# Tuning a minibinder against a Carnobacteriaceae thioredoxin

The site on this thioredoxin from Carnobacteriaceae posed a problem of mixed chemistry. Its helices and loops placed nonpolar side chains and backbone oxygens beside lysine, arginine and aspartate, so a binder had to cover greasy surface without leaving polar groups unpaired. All structures and binding outcomes here were computed, and none came from an assay.

Target sequence: MLNRGNYEEDIKEFIEITAEELEEKLASGEEAIVYIGKPVCPYCRKFVPKLDNVRKEQGLTIHYVNSQDTPTNPALQSIRAKMGVALVPSMVTVDGPGRFTNLNIDSSTSEEELIAVLRK

Starting binder, a 92-residue minibinder: DELEEILEELEEEIREFVERRDVNDGNLIEILRIFFVVFGDEFLEFLGSRRAFNRLQEEVEERVRERGGRLNKEELLEILLDIVERVVRRRQ

Here is the predicted structure of the unmutated complex.
């Protein structure tokens, strides 16, 4: 069995959604804070404990799109291309119909920086 | 030897990527963005930084934009294969 315990523990309080569900949120304008990443990515494994700490401290709801299947999943390919998410980890926010912001974070983004970009 | 095997596998994947798509004047940049989404992790591994990856993506998008309207499927494939060879061989 592969040891994924740390990543799975770090994301357990995130709400996992599909690429199709993210597309639906974007179309409807349902507000959302979205993390896109995958368990095998070392940068993602470095990033998610920091994001989970921020989630707890700020009382945020974080949606998670698992990007692992992107090479064979056209919906993942399409939404990531639309939102400018070529690399993971990435974060985007939806704040109106068809309106999103790529937060341009990476694995070295500090918790303080995350709080700052998520307040705006 | 090992590098050539990696390059051969990537080139075949890229041929299949392009072959499956209907390339036209209106969708070149979209196809290119999907290309970087699909192959991004492998390219990042060879390039070593997100900054280098972003510069490569911007360069390639501009190159395709300059040829817009006049770029067919085979020419797009040639650009992508050239890019992958450049990226993989620089990691030596």
């Amino acid at each position: 069995m592969l040891n994924r315990g740390n990543y799975e523990e770090d994301i357990k309080e995130f709400i996992e959604i599909t690429a199709e569900e993210l597309e639906e949120k974007l179309a409807s304008g349902e507000e959302a804070i979205v993390y896109i990443g995958k368990p095998v990515c070392p940068y993602c494994r470095k990033f998610v404990p920091k994001l989970d700490n921020v989630r707890k401290e700020q009382g945020l709801t974080i949606h998670y799109v698992n990007s692992q299947d992107t090479p064979t999943n056209p919906a993942l390919q399409s939404i990531r291309a639309k939102m400018g998410v070529a690399l993971v980890p990435s974060m985007v926010t939806v704040d109106g119909p068809g309106r999103f912001t790529n937060l341009n974070i990476d694995s070295s983004t500090s918790e303080e920086e995350l709080i700052a970009v998520l307040r705006k | 030897d090992e590098l050539e095997e990696i390059l051969e596998e990537l080139e075949e994947e890229i041929r299949e990527f392009v072959e499956r798509r209907d390339v036209n004047d209106g969708n070149l940049i979209e196809i290119l963005r999907i290309f970087f989404v699909v192959f991004g992790d492998e390219f990042l591994e060879f390039l070593g930084s997100r900054r280098a990856f972003n510069r490569l993506q911007e360069e390639v998008e501009e190159r395709v934009r300059e040829r817009g309207g006049r770029l067919n499927k085979e020419e797009l494939l040639e650009i992508l294969l050239d890019i992958v060879e450049r990226v993989v061989r620089r990691r030596q």

The starting design, which was the first lead, met the target mainly through helices 2 and 3. Each mutant was built from the current lead and compared with it.

## 1. V37A and Q57K

Binder V37, in helix 2, rested against target R80, while Q57, in helix 3, grazed target A86. The predicted effect of V37A with Q57K was a reduction in binding, and neither was kept.

A37 still met R80, and K57 settled against A86. Binder R33 gained a hydrogen bond to the target's A81 backbone, while binder R50 lost one to target S90. This mutant alone could not show which change was responsible.

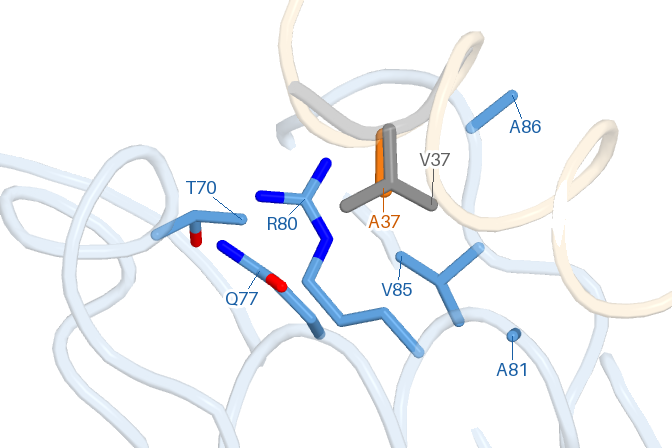
V37A near target R80, A81 and A86, with the old side chain gray, the new one orange and target residues blue. Here and below, any dashes link polar atoms that lie close in one sampled model; the discussion ignores those that don't recur across predictions.

## 2. R33F and D41S

Both changes fell in binder helix 2, where R33 brushed target A81 and D41 formed a salt bridge with target K38. Per the model, binding moved sharply downward, and the mutant was dropped.

No reliable complex emerged. Serine cannot supply aspartate's charge, and phenylalanine lacks arginine's hydrogen-bond donors, so either loss could have mattered.

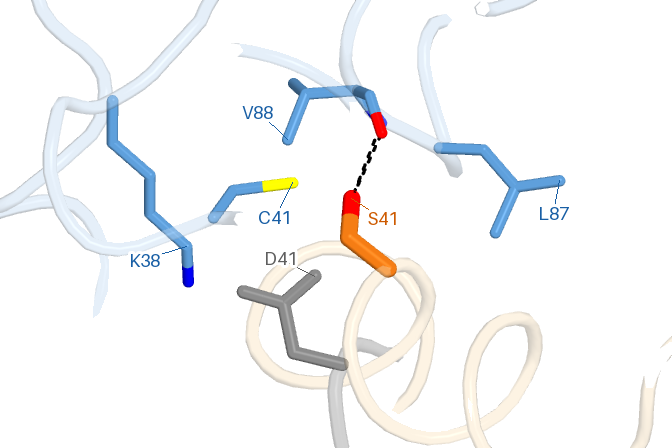
D41S beside target K38, C41, L87 and V88.

## 3. R21I, V37I and F53W

Binder loop residue R21 hydrogen-bonded to target Q77, V37 touched R80, and F53, in helix 3, lay against A86 and L87. With R21I, V37I and F53W, the binder was predicted to bind far less avidly, so the current lead stood.

Its placement became uncertain. Two nonpolar contact residues had grown and a polar partner had vanished, making crowding plausible but unproven.

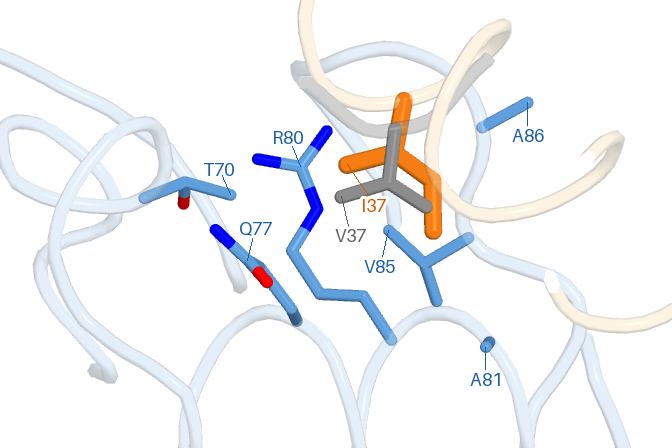
V37I near target Q77, R80, A81 and A86.

## 4. D41A

This change removed only the binder carboxylate that paired with target K38. The thing to know about D41A was that it greatly weakened the predicted interaction, and it was discarded.

The mutant had no dependable binding geometry. Alanine suits helices well, so the missing salt bridge was a likelier cause than a damaged helix. Loss of that charge could also have sufficed to explain mutant 2.

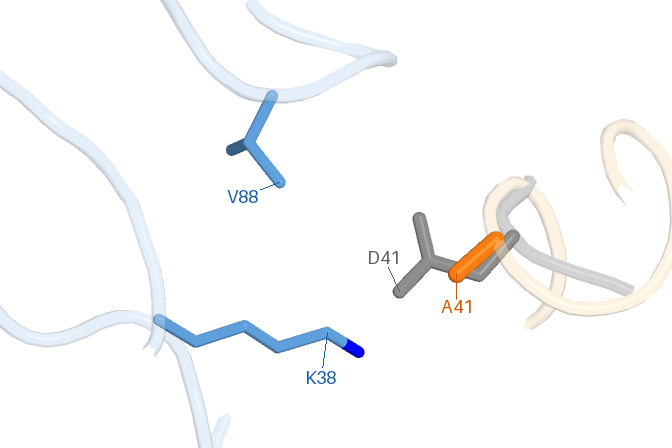
D41A beside target K38 and V88.

## 5. R21K

Lysine replaced the binder loop arginine that hydrogen-bonded to target Q77. The R21K mutant showed essentially unchanged predicted binding and was not adopted.

K21 kept the positive charge but only skimmed Q77. The hydrogen bond therefore seemed to contribute little, at least while a long, basic side chain remained.

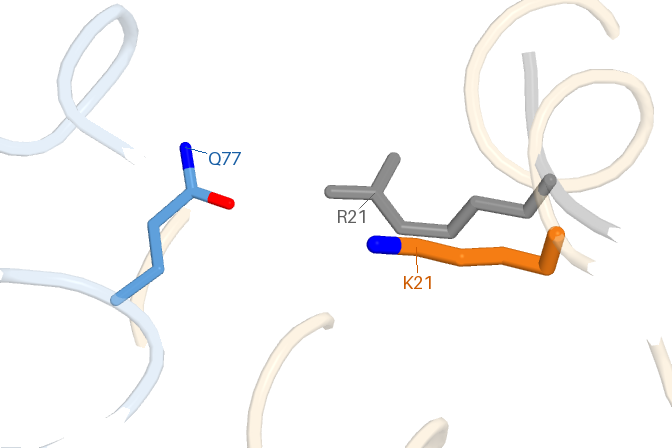
R21K beside target Q77.

## 6. F36L, G40L and R50M

In binder helix 2, F36 lightly touched target A86, and G40 lightly touched A86 and L87. R50, in helix 3, lay against L87 and D106 and hydrogen-bonded to S90. The computed effect of the three changes was a large reduction in binding, and none was retained.

The complex could not be placed with confidence. Leucine may have overfilled the space at position 40, or methionine may have poorly replaced a cation beside acidic D106. F36L could not be cleared either.

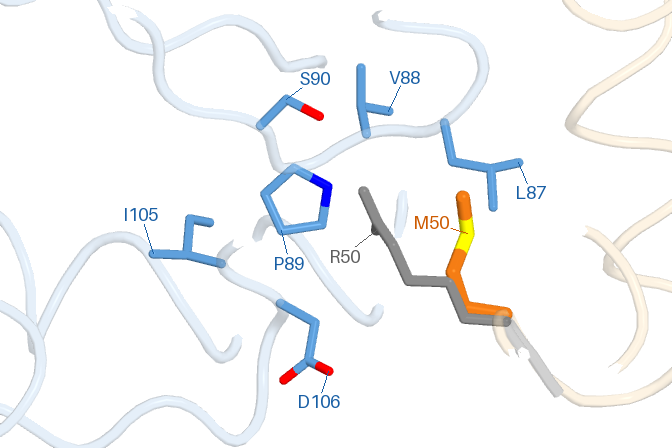
R50M, with the mutant laid onto the earlier design's pose, near target L87, P89, S90 and D106.

## 7. E45G

Binder E45, in helix 2, had no lasting contact with the target. Per the model, binding after E45G moved neither up nor down appreciably, and the current lead stayed.

Glycine made no contact either. It usually destabilizes helices, but any such cost did not register here.

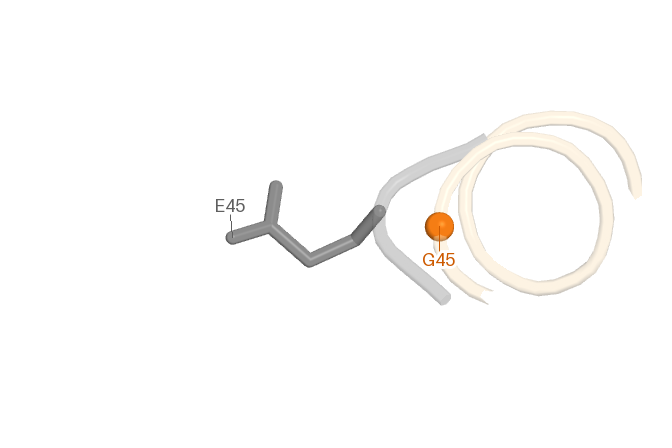
E45G, with no target residue close enough to draw.

## 8. R21L, I34A and N54V

Binder R21 and I34 both met target Q77, the first by a hydrogen bond and the second by packing from helix 2. N54, in helix 3, made no persistent contact. With R21L, I34A and N54V, the binder was expected to bind much less avidly, and all were set aside.

No trustworthy arrangement was found. Stripping two partners from Q77 may have loosened that region, though valine's modest helix propensity could also have contributed.

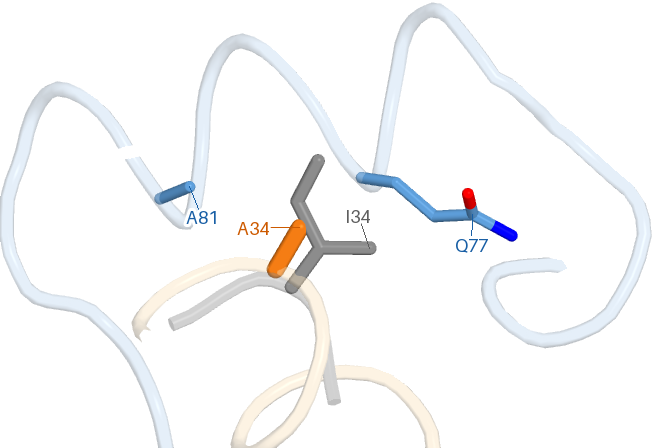
I34A near target Q77 and A81.

## 9. V37A

Binder V37, which leaned on target R80, was shortened to alanine, this time alone. In the prediction, V37A strengthened the interaction, and the mutant became the current lead.

A37 kept the R80 contact. As in mutant 1, binder R33 gained a hydrogen bond to the A81 backbone and R50 lost its bond to S90. The smaller side chain probably let helix 2 seat more comfortably. Mutant 1 differed only by Q57K, which marked that lysine as harmful in this background despite its added contact.

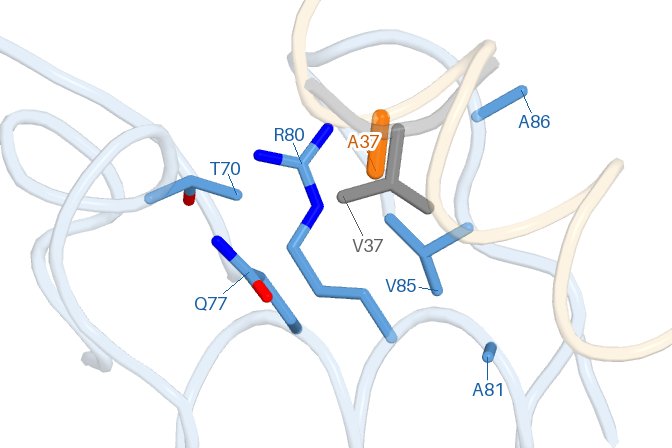
V37A near target Q77, R80, A81 and A86.

## 10. V84L and E85R

Binder V84 and E85 sat in helix 4, and neither engaged the target. The V84L, E85R mutant showed better predicted binding and took over as the current lead.

The new residues also stayed off the target, and binder L44 lost its contact with target Y43. The contacts did not explain the gain. Leucine favors helices more than valine does, so an effect on the binder's own fold was possible, but the two changes were never separated.

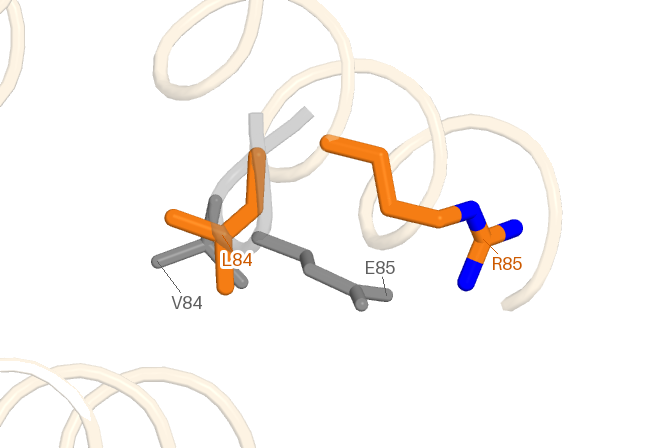
V84L and E85R, with no target residue close enough to draw.

## 11. E13R, L28T and E30F

Binder E13, in helix 1, and L28, in helix 2, lacked regular target contacts, while E30 just reached target S78 and A81. The modelled effect of the three changes was an improvement in binding, and all were carried forward in the current lead.

F30 lay against S78 and A81, whereas R13 and T28 stayed clear of the target. Binder V38 picked up packing with Q77, and L44 regained Y43. An aromatic ring plausibly covered those small target side chains better than a carboxylate had, although no mutant isolated E30F.

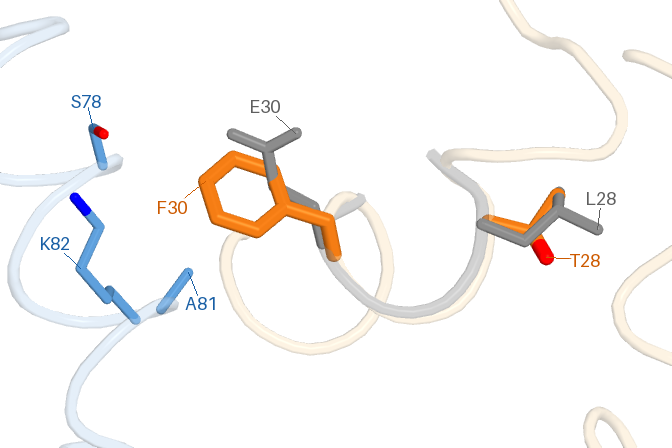
E30F and L28T, shown with target S78, A81 and K82.

## 12. D41E, R63E and G68R

Binder D41 held the salt bridge to target K38. R63, in helix 3, and G68, in a loop, had no stable target partner. Per the model, binding after D41E, R63E and G68R stayed about level, and they were not kept.

E41 preserved the bridge, the other two remained out of contact, and binder L44 lost Y43. Set beside D41A, this suggested that charge mattered more than exact length at position 41.

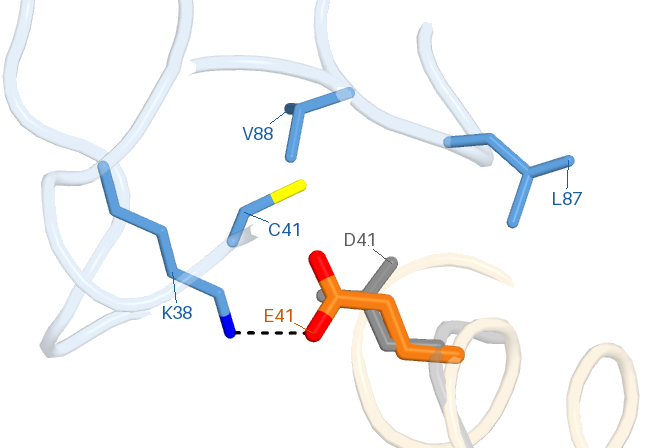
D41E beside target K38, C41, L87 and V88.

## 13. I79L

Binder I79 lay in helix 4, without sustained target contact. With I79L, the binder was expected to bind much as before, so the current lead remained.

L79 likewise made no contact. Exchanging these nonpolar isomers apparently had little consequence for the binding face.

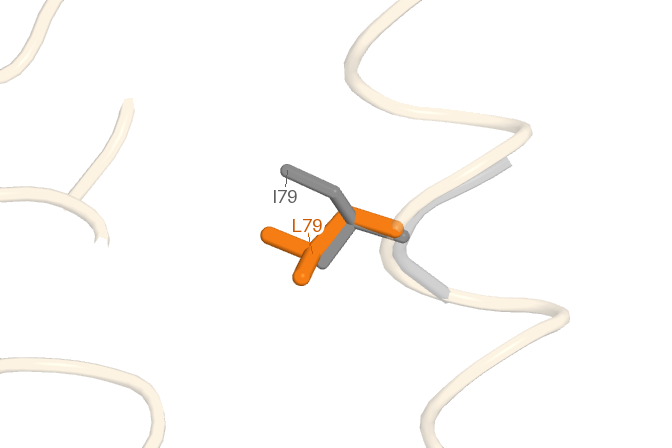
I79L, with no target residue close enough to draw.

## 14. R33A

In the current lead, binder R33 rested on target A81 and hydrogen-bonded to its backbone. R33A severely weakened the computed interaction and was rejected.

No convincing bound position remained. Alanine could neither cover A81 as arginine had nor donate a side-chain hydrogen bond to its carbonyl. A slight contact in the starting design appeared to be an anchor in this one.

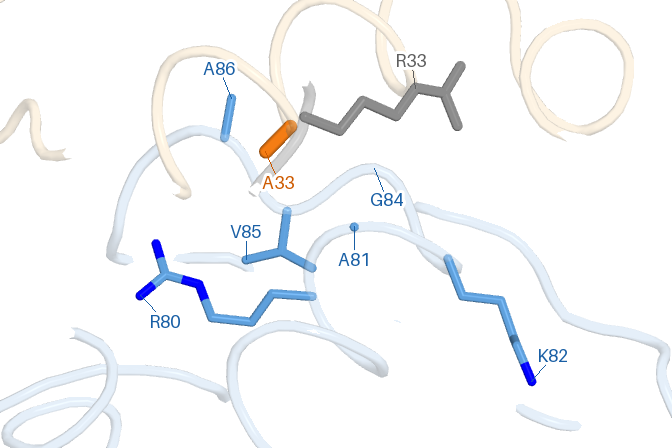
R33A near target R80, A81, K82 and G84.

## 15. N24T

Binder N24 occupied a loop and had no consistent target contact. The N24T mutant showed about the same predicted binding and was not taken forward.

T24 also stayed off the target, so either small polar residue seemed acceptable there.

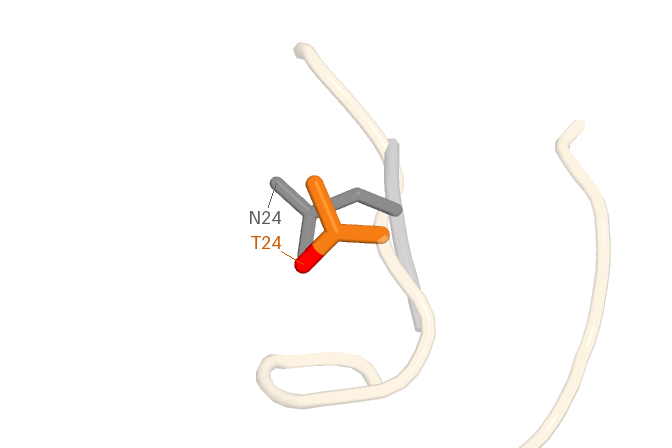
N24T, with no target residue close enough to draw.

## 16. D1S, G26S and L44Q

Binder loop residues D1 and G26 did not engage the target, while L44, in helix 2, nestled against target Y43 and L87. The predicted effect of D1S, G26S and L44Q was a reduction in binding, and the current lead held.

Q44 kept L87 but lost Y43, and neither serine made contact. A polar amide probably suited this nonpolar patch less well than leucine. Losing Y43 was an insufficient explanation, since mutants 10 and 12 had lost it without a net penalty, and the serines may have contributed.

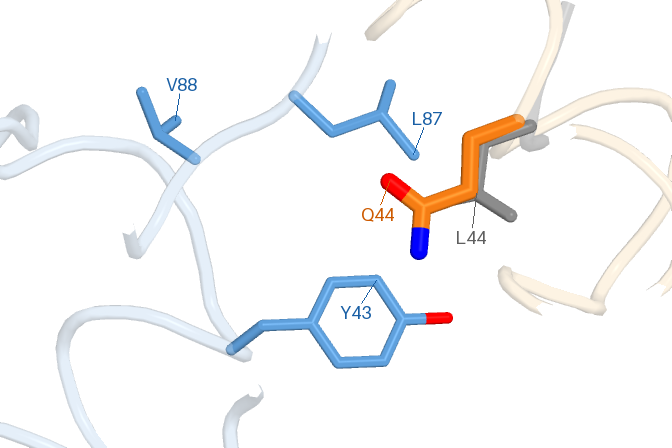
L44Q near target Y43, L87 and V88.

## 17. E4R, R33A and D41E

Binder E4, in helix 1, had no firm target contact, R33 bonded to the backbone of target A81, and D41 paired with K38. Per the model, binding after E4R, R33A and D41E fell steeply, and the mutant was abandoned.

Its docking was unresolved. R33A had done similar damage alone, and D41E had been tolerated in mutant 12, so the missing arginine was the likeliest cause.

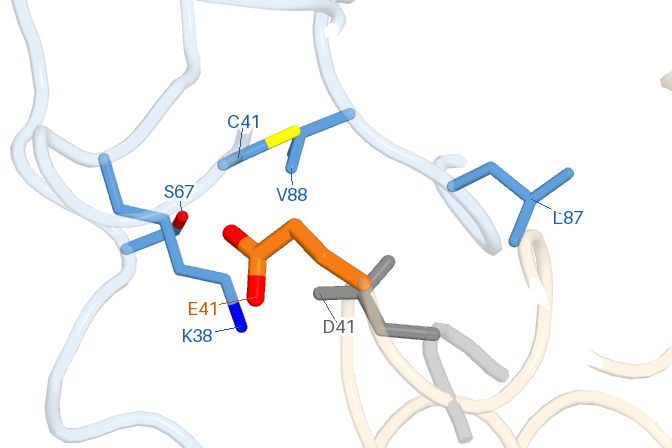
D41E, with the mutant laid onto the earlier design's pose, near target K38, C41, L87 and V88.

## 18. A37I

Binder A37, which touched target R80, was enlarged to isoleucine. With A37I, the binder was predicted to bind less avidly, and alanine was retained.

I37 reached A81 and A86 as well as R80. Binder R50 recovered its bond to S90, while L44 lost Y43. Alanine had now outperformed both valine and isoleucine, suggesting that branched bulk here kept helix 2 from its preferred seating despite touching more of the target.

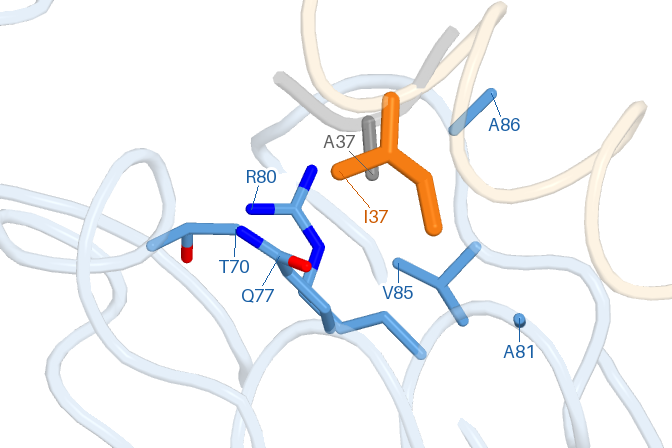
A37I near target R80, A81, V85 and A86.

## What this target wanted

The best design was mutant 11, carrying E13R, L28T, E30F, V37A, V84L and E85R. Its predicted binding was far better than the starting design's, and its interface was modelled with confidence.

Final binder: DELEEILEELEERIREFVERRDVNDGNTIFILRIFFAVFGDEFLEFLGSRRAFNRLQEEVEERVRERGGRLNKEELLEILLDILRRVVRRRQ

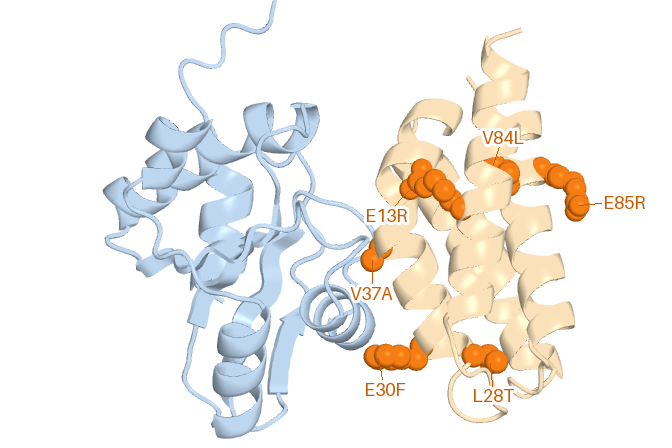
The final complex, with the target pale blue, the binder pale orange and side chains that differ from the start as orange spheres.

The predictions most clearly favored three features of binder helix 2: arginine at 33 to bond with the target's A81 backbone, a small alanine at 37 against R80, and an acid at 41 to pair with K38. Glutamate appeared able to stand in for aspartate.

Around these, the favored design placed nonpolar binder residues: F30 over target S78 and A81, I34 and V38 around Q77 and P71, L44 against Y43 and L87, and F53 against A86 and L87. Binder R50 lay by L87 and D106 and hydrogen-bonded to the P89 backbone. Support for these residues was less direct, because none was changed alone. Binder position 21, near Q77, accepted arginine or lysine.

The predictions argued against removing the charge at binder position 41, truncating R33, placing branched side chains at 37 or introducing lysine at 57. They also cautioned against judging a change by its contacts alone, since I37 and K57 both touched the target more while predicted binding fell.